# Fitting a minibinder to ThiS, one side chain after another

How does a small protein grip a surface where short hydrophobic side chains lie among exposed backbone and charged groups? That was the problem posed by this site on the thiamine biosynthesis protein ThiS. Every structure and outcome here reflected a computer model's picture of the interface, and none was measured at the bench.

The target sequence was: MSTIEINFNSQPTSVPAGTTLLEIIAGHIGKELTEAGQAVDGSKLGLAAAVNGAVVPRSGWAARELGEGHSVELVTAAQGG

The starting binder, 87 residues long, was: SEPWFYLKILADKPAAELRRIILHIMEKIQDGGEDAEEEIKYRPAPGGRSTIEARMSQKVKELFLKGLKEAGVKIFEIIIKEVAPPQ

Predicted structure:
Amino acid sequence: MSTIEINFNSQPTSVPAGTTLLEIIAGHIGKELTEAGQAVDGSKLGLAAAVNGAVVPRSGWAARELGEGHSVELVTAAQGG
Amino acid sequence: SEPWFYLKILADKPAAELRRIILHIMEKIQDGGEDAEEEIKYRPAPGGRSTIEARMSQKVKELFLKGLKEAGVKIFEIIIKEVAPPQ
């Protein structure tokens, strides 16, 4: 199995070739996500993600394959004001 | 169906700052149940500015532009064109 190196929140990270944005996010937050990028339990995610100069909507996470050297940035909401 | 729009915006923020602002806006929009947009692309432009290109529904467009203004983003140029919804 081949791997690629990405930058996840500015940290070099090795992942299998073909890894999607959905998979990275699900693994990071420890939650099951639908193919539409929604929590299976219906809870609000409170986060958004960008790859290489593009903010990717949740519905696009499953189709967004990561590539060598791609930068992935997550931002979580600061709830409460 | 709901009309969709192409947007091209020249904004007063550098790309790294704009990324953070757009992410915050889109987190709120998506948690609010709106998901009718394509990827929102942002690129550096001369003078410490950035361009934003996006395709989104009318509702998301209204919320996105409101969010930019609430975050204090100055818009120097904006192009808005109605386009066909995605299939």

The binder met ThiS with its first helix, a loop and its second strand. Each round made swaps in the current lead, the best binder up to that point.

## 1. E39Y

With E39Y in the binder's loop, predicted affinity decreased sharply. The glutamate had rested against target A54 and V56 and formed a salt bridge with R64. The tyrosine variant could not be placed reliably, which left the cause open.

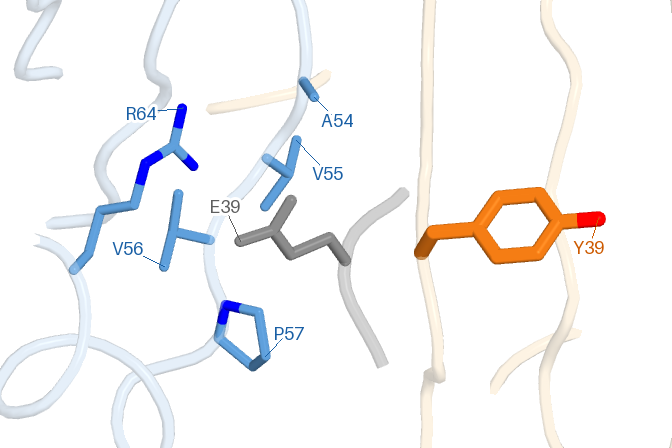
E39Y near target A54, V56 and R64, with the old side chain in gray, the new one in orange and target residues in blue. These views use one predicted model apiece and draw its polar contacts as dashes; the text goes by what most predictions agree on, which may be fewer bonds.

## 2. L23K

The helix swap L23K came out far behind in the prediction. Leucine had covered a hydrophobic patch of target A48, A49, A50, V55 and V75. No dependable arrangement emerged for lysine, plausibly because burying a charge there was costly.

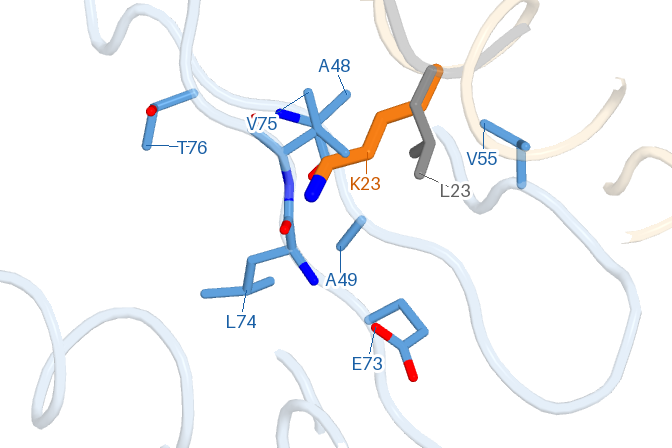
L23K, overlaid on the earlier design's pose, near target A48, A49, V55 and V75.

## 3. E27W and I40F

Pairing E27W with I40F sent computed binding far down. On the helix, E27 had touched target G46, L47 and A77, while loop residue I40 shared a backbone hydrogen bond with target V55. The new complex was too uncertain to interpret, and neither swap could be blamed alone.

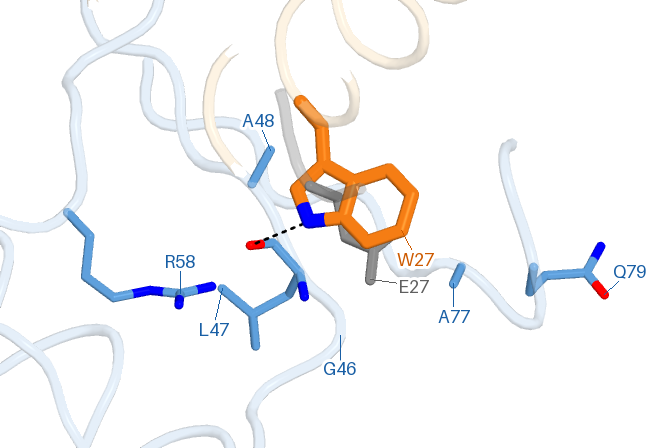
E27W beside target G46, L47, A48 and A77.

## 4. R19K and E37F

R19K and E37F together increased predicted affinity, and both entered the current lead. On the helix, arginine had leaned on target A50 and E73, whereas lysine formed a salt bridge with E73. In the loop, phenylalanine reached target V56 as well as P57, which glutamate had already touched. Either change might have outweighed the lost contacts of binder I22 with target V55 and binder L23 with target A50.

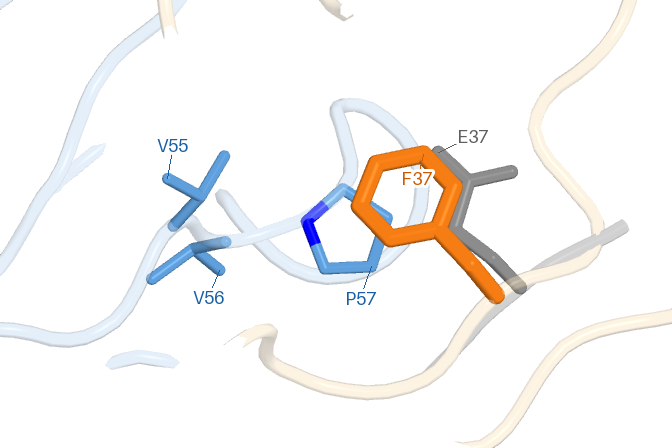
E37F alongside target V55, V56 and P57.

## 5. Q30Y and D31R

Next came Q30Y with D31R on the helix, and computed binding went down steeply. Tyrosine still touched and hydrogen-bonded to target R58, though glutamine's bond had been to its backbone. Aspartate had touched target K44, hydrogen-bonded to the backbone of L45 and G46, and paired with the charge of R58. Arginine merely lay against G46. Losing that polar network probably hurt, although the swaps were not separated.

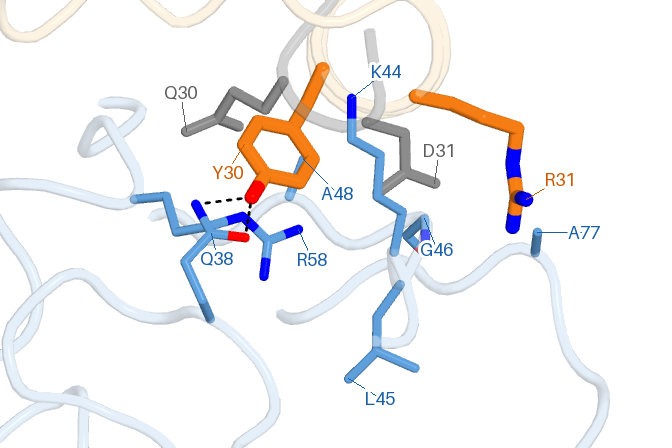
Q30Y and D31R among target K44, L45, G46 and R58.

## 6. E39P

E39P left predicted affinity about where it was, and the current lead stayed. Proline gave up target A54, V56 and the R64 salt bridge and settled against P57, while binder I22 regained target V55. The salt bridge thus seemed replaceable, perhaps because proline's rigid ring suited this loop.

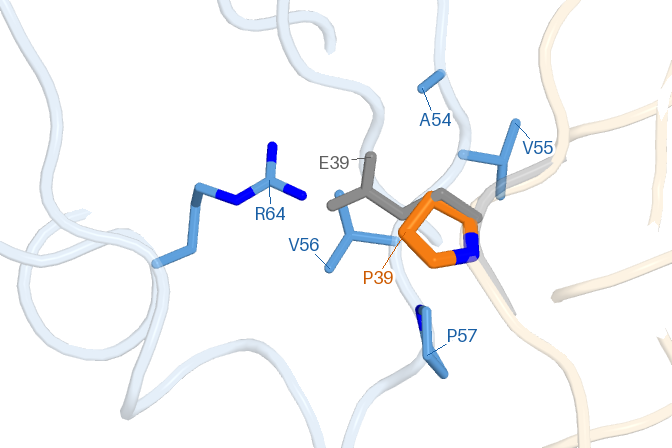
E39P with target A54, V56, P57 and R64.

## 7. F37D

The loop swap F37D finished level in the prediction and was not kept. Where phenylalanine had covered target V56 and P57, aspartate only grazed P57. The binder's helix gained contacts with target A50, V55 and A77, while hydrogen bonds to R58 and S59 disappeared. The ring looked dispensable, hinting, without proof, that R19K had mattered more in round 4.

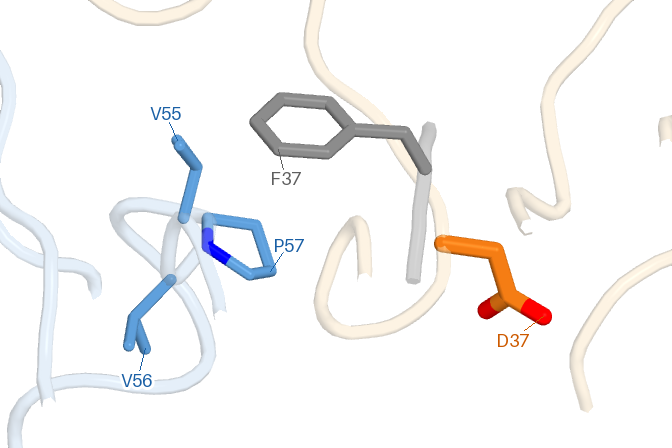
F37D next to target V55, V56 and P57.

## 8. D31N

Computed binding went down with D31N. Asparagine is nearly the size of aspartate, yet it only brushed target K44, L45, G46 and R58, without the earlier hydrogen bonds or salt bridge. Replacing an oxygen that accepts hydrogen bonds with a donor group may have spoiled the fit to this polar niche.

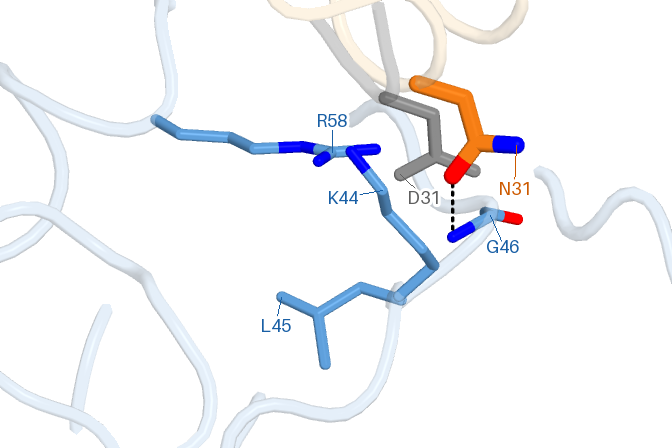
D31N amid target K44, L45, G46 and R58.

## 9. E38Y

E38Y, in the binder's loop, came out behind in the prediction. Glutamate had scarcely reached target V55 and P57, and tyrosine only skimmed V55. Binder F37 and I40 gained contact with target V55 as binder E39 lost V56, but these shifts offered no clear explanation.

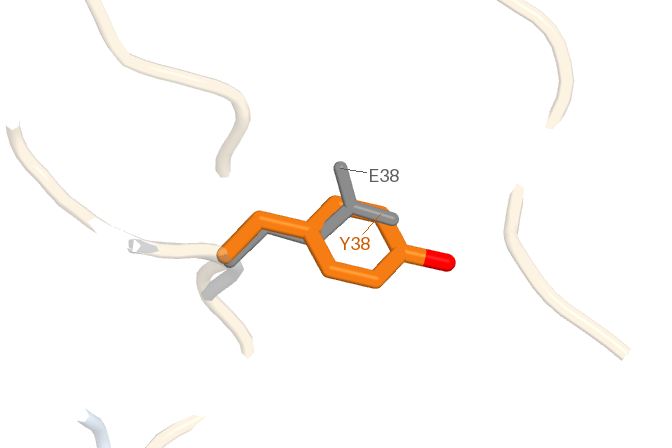
E38Y, with no target residue near enough to be drawn.

## 10. L23M and Q30R

When L23M was combined with Q30R, predicted affinity decreased greatly. Leucine had sat on target A48, A49, V55 and V75, and glutamine had hydrogen-bonded to the backbone of target R58. The variant had no trustworthy placement. A poorer hydrophobic fit and repulsion between arginines were both possible causes.

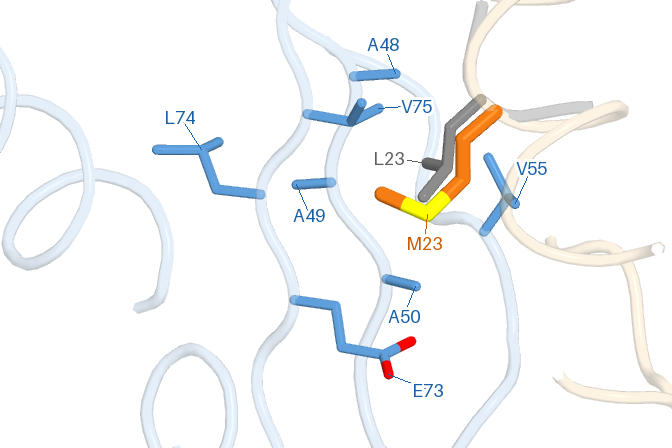
L23M facing target A48, A49, A50, V55 and V75.

## 11. L23I

On its own, L23I drove computed binding far down. Isoleucine kept target A48 and V75 and picked up A50, but lost A49 and V55. It has the same atoms as leucine and branches closer to the backbone, so the patch apparently selected for shape as well as hydrophobicity.

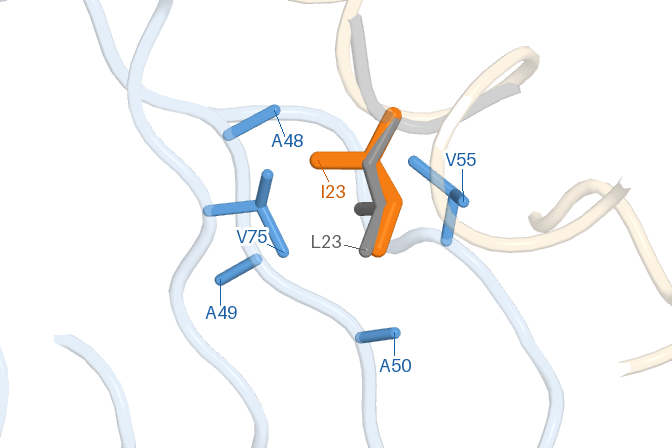
L23I over target A48, A49, A50, V55 and V75.

## 12. M26Y

A turn along the helix, M26Y landed far behind in the prediction. Methionine had nestled against target V55, whereas tyrosine made only glancing contact with V55 and A48. A flexible chain could presumably follow this surface more closely than a rigid ring.

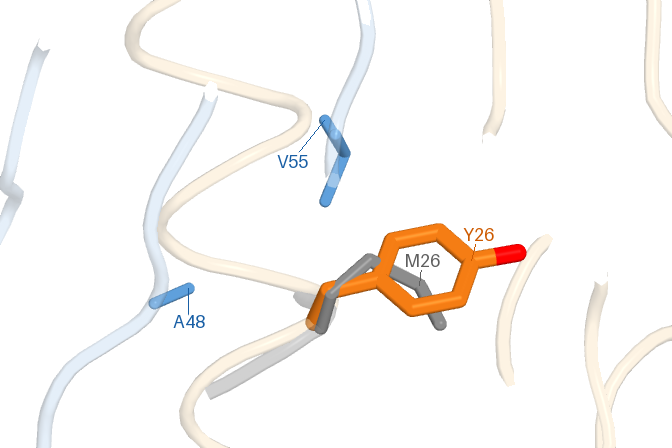
M26Y near target A48 and V55.

## 13. E39L

Predicted affinity decreased steeply with E39L. Glutamate's contacts with target A54, V56 and R64 vanished, and leucine found no lasting partner. Given the proline and tyrosine results, the trouble may have been a bulky side chain that gave up the salt bridge and supplied nothing in return.

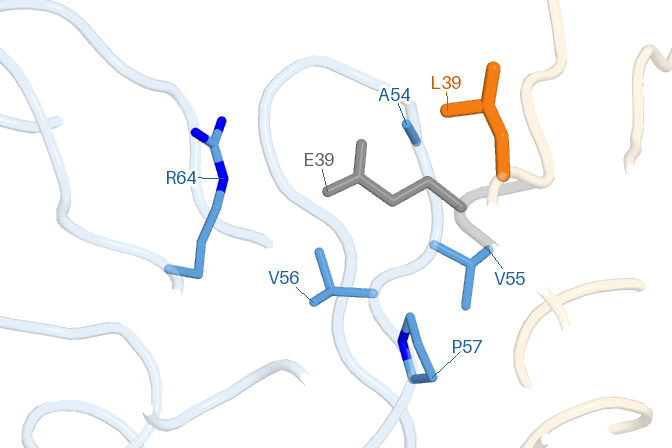
E39L beside target A54, V56, P57 and R64.

## 14. D35W

The loop swap D35W left computed binding essentially unchanged and was not carried forward. Aspartate's hydrogen bond to target S59 gave way to tryptophan lying against target Q38, while binder I22 and L23 gained target V55 and A50, respectively. The exchange appeared roughly even.

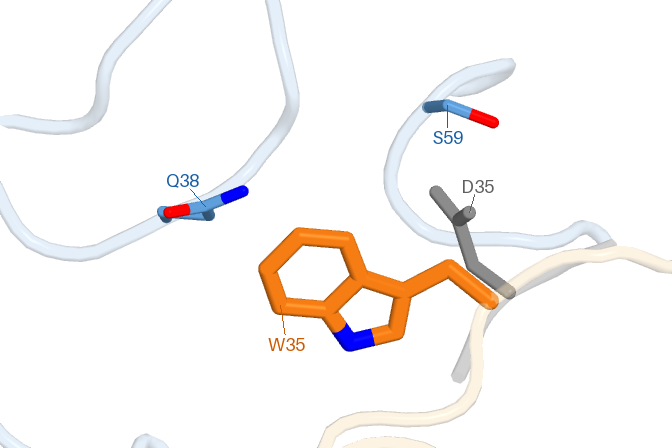
D35W with target Q38 and S59.

## 15. Y42I

Y42I, on the second strand, came out ahead in the prediction and joined the current lead. Isoleucine preserved the backbone hydrogen bond to target G53 but shed tyrosine's packing against A50, G53, A54 and V55. Meanwhile, binder K19 and L23 both reached target A50, and L23 also met target E73. The smaller side chain may have given the helix room to settle.

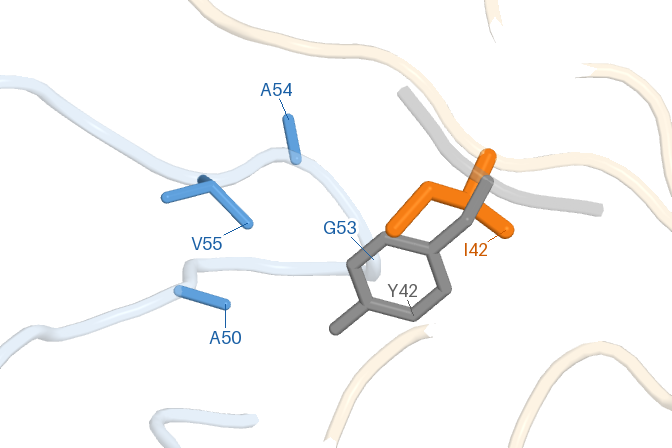
Y42I near target A50, G53, A54 and V55.

## 16. D31S

With D31S, predicted affinity held steady, so aspartate remained. Serine lost the target K44 contact, the G46 bond and the salt bridge, but hydrogen-bonded to target R58 and the backbone of L45. Set beside asparagine and arginine, this suggested that well-placed hydrogen bonds mattered more here than negative charge.

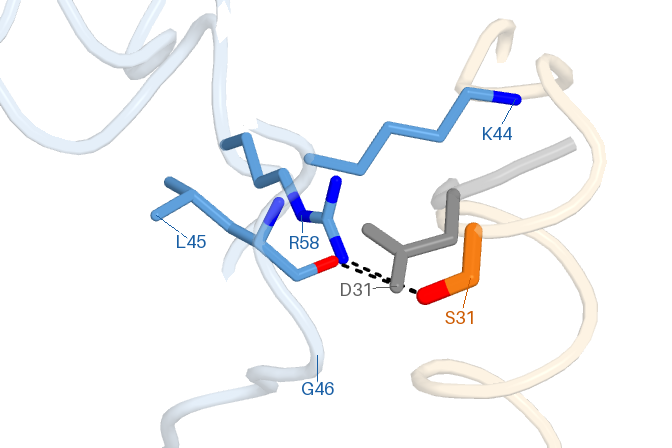
D31S among target K44, L45, G46 and R58.

## 17. E27I

Computed binding went up with the helix swap E27I, which passed into the current lead. Glutamate had touched target G46 and L47. Isoleucine kept those and added A48, V75, T76 and A77. It probably extended the hydrophobic area beside binder L23 while removing a charge from a largely nonpolar surface.

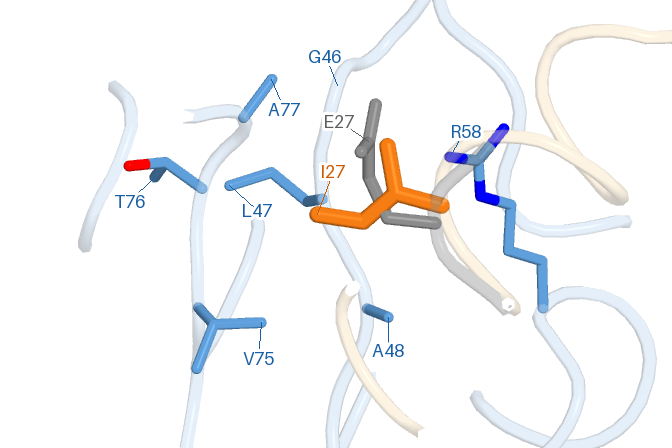
E27I against target G46, L47, A48, V75, T76 and A77.

## 18. Q30E

Q30E roughly tied with the current lead in the prediction and was set aside. Glutamate kept glutamine's contact with target R58 and the hydrogen bond to its backbone, and added a salt bridge. However, binder M26 lost target V55. That loss, or the cost of stripping water from the charges, may have cancelled any gain.

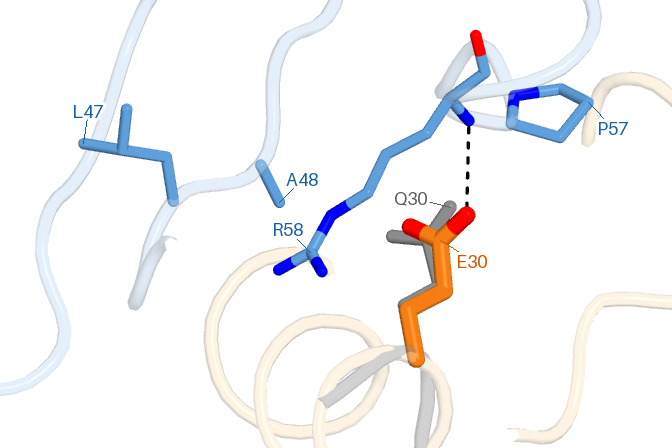
Q30E near target L47, A48, P57 and R58.

## What ThiS asked of a binder

The best design overall carried R19K, E27I, E37F and Y42I. It came out far ahead of the start in the prediction, with a confidently modelled interface.

Its sequence was: SEPWFYLKILADKPAAELKRIILHIMIKIQDGGEDAFEEIKIRPAPGGRSTIEARMSQKVKELFLKGLKEAGVKIFEIIIKEVAPPQ

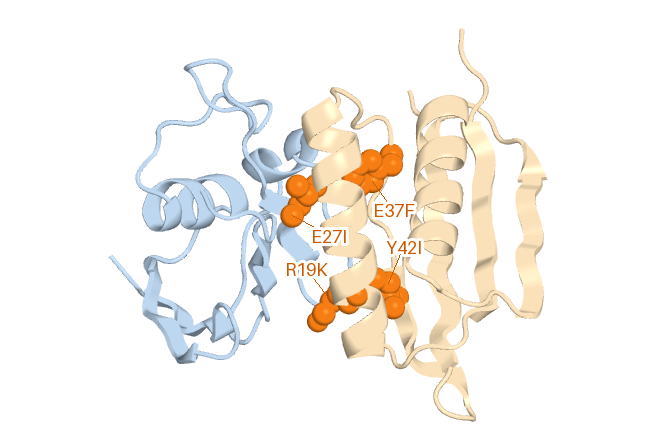
The final complex, with ThiS in pale blue, the binder in pale orange and side chains that differ from the start as orange spheres.

The predictions favored a closely fitted hydrophobic face on the binder's helix: leucine at 23, methionine at 26 and isoleucine at 27, covering the target around A48, V55 and V75. Polar contacts flanked that face. Binder K19 and R20 paired with target E73, and glutamine or glutamate at binder position 30 held target R58. Aspartate or serine at 31 hydrogen-bonded to the target loop around L45.

Beyond the helix, the favored design used the backbones of binder I40 and I42 to hold target V55 and G53, with isoleucine preferred over tyrosine at 42. Binder position 39 accepted glutamate or proline, while 35 and 37 tolerated both acidic and aromatic side chains.

The predictions argued against lysine or isoleucine at binder position 23, asparagine at 31, leucine at 39, and tyrosine at 26, 38 or 39. On this surface, they rewarded a matching shape more reliably than added bulk or an extra salt bridge.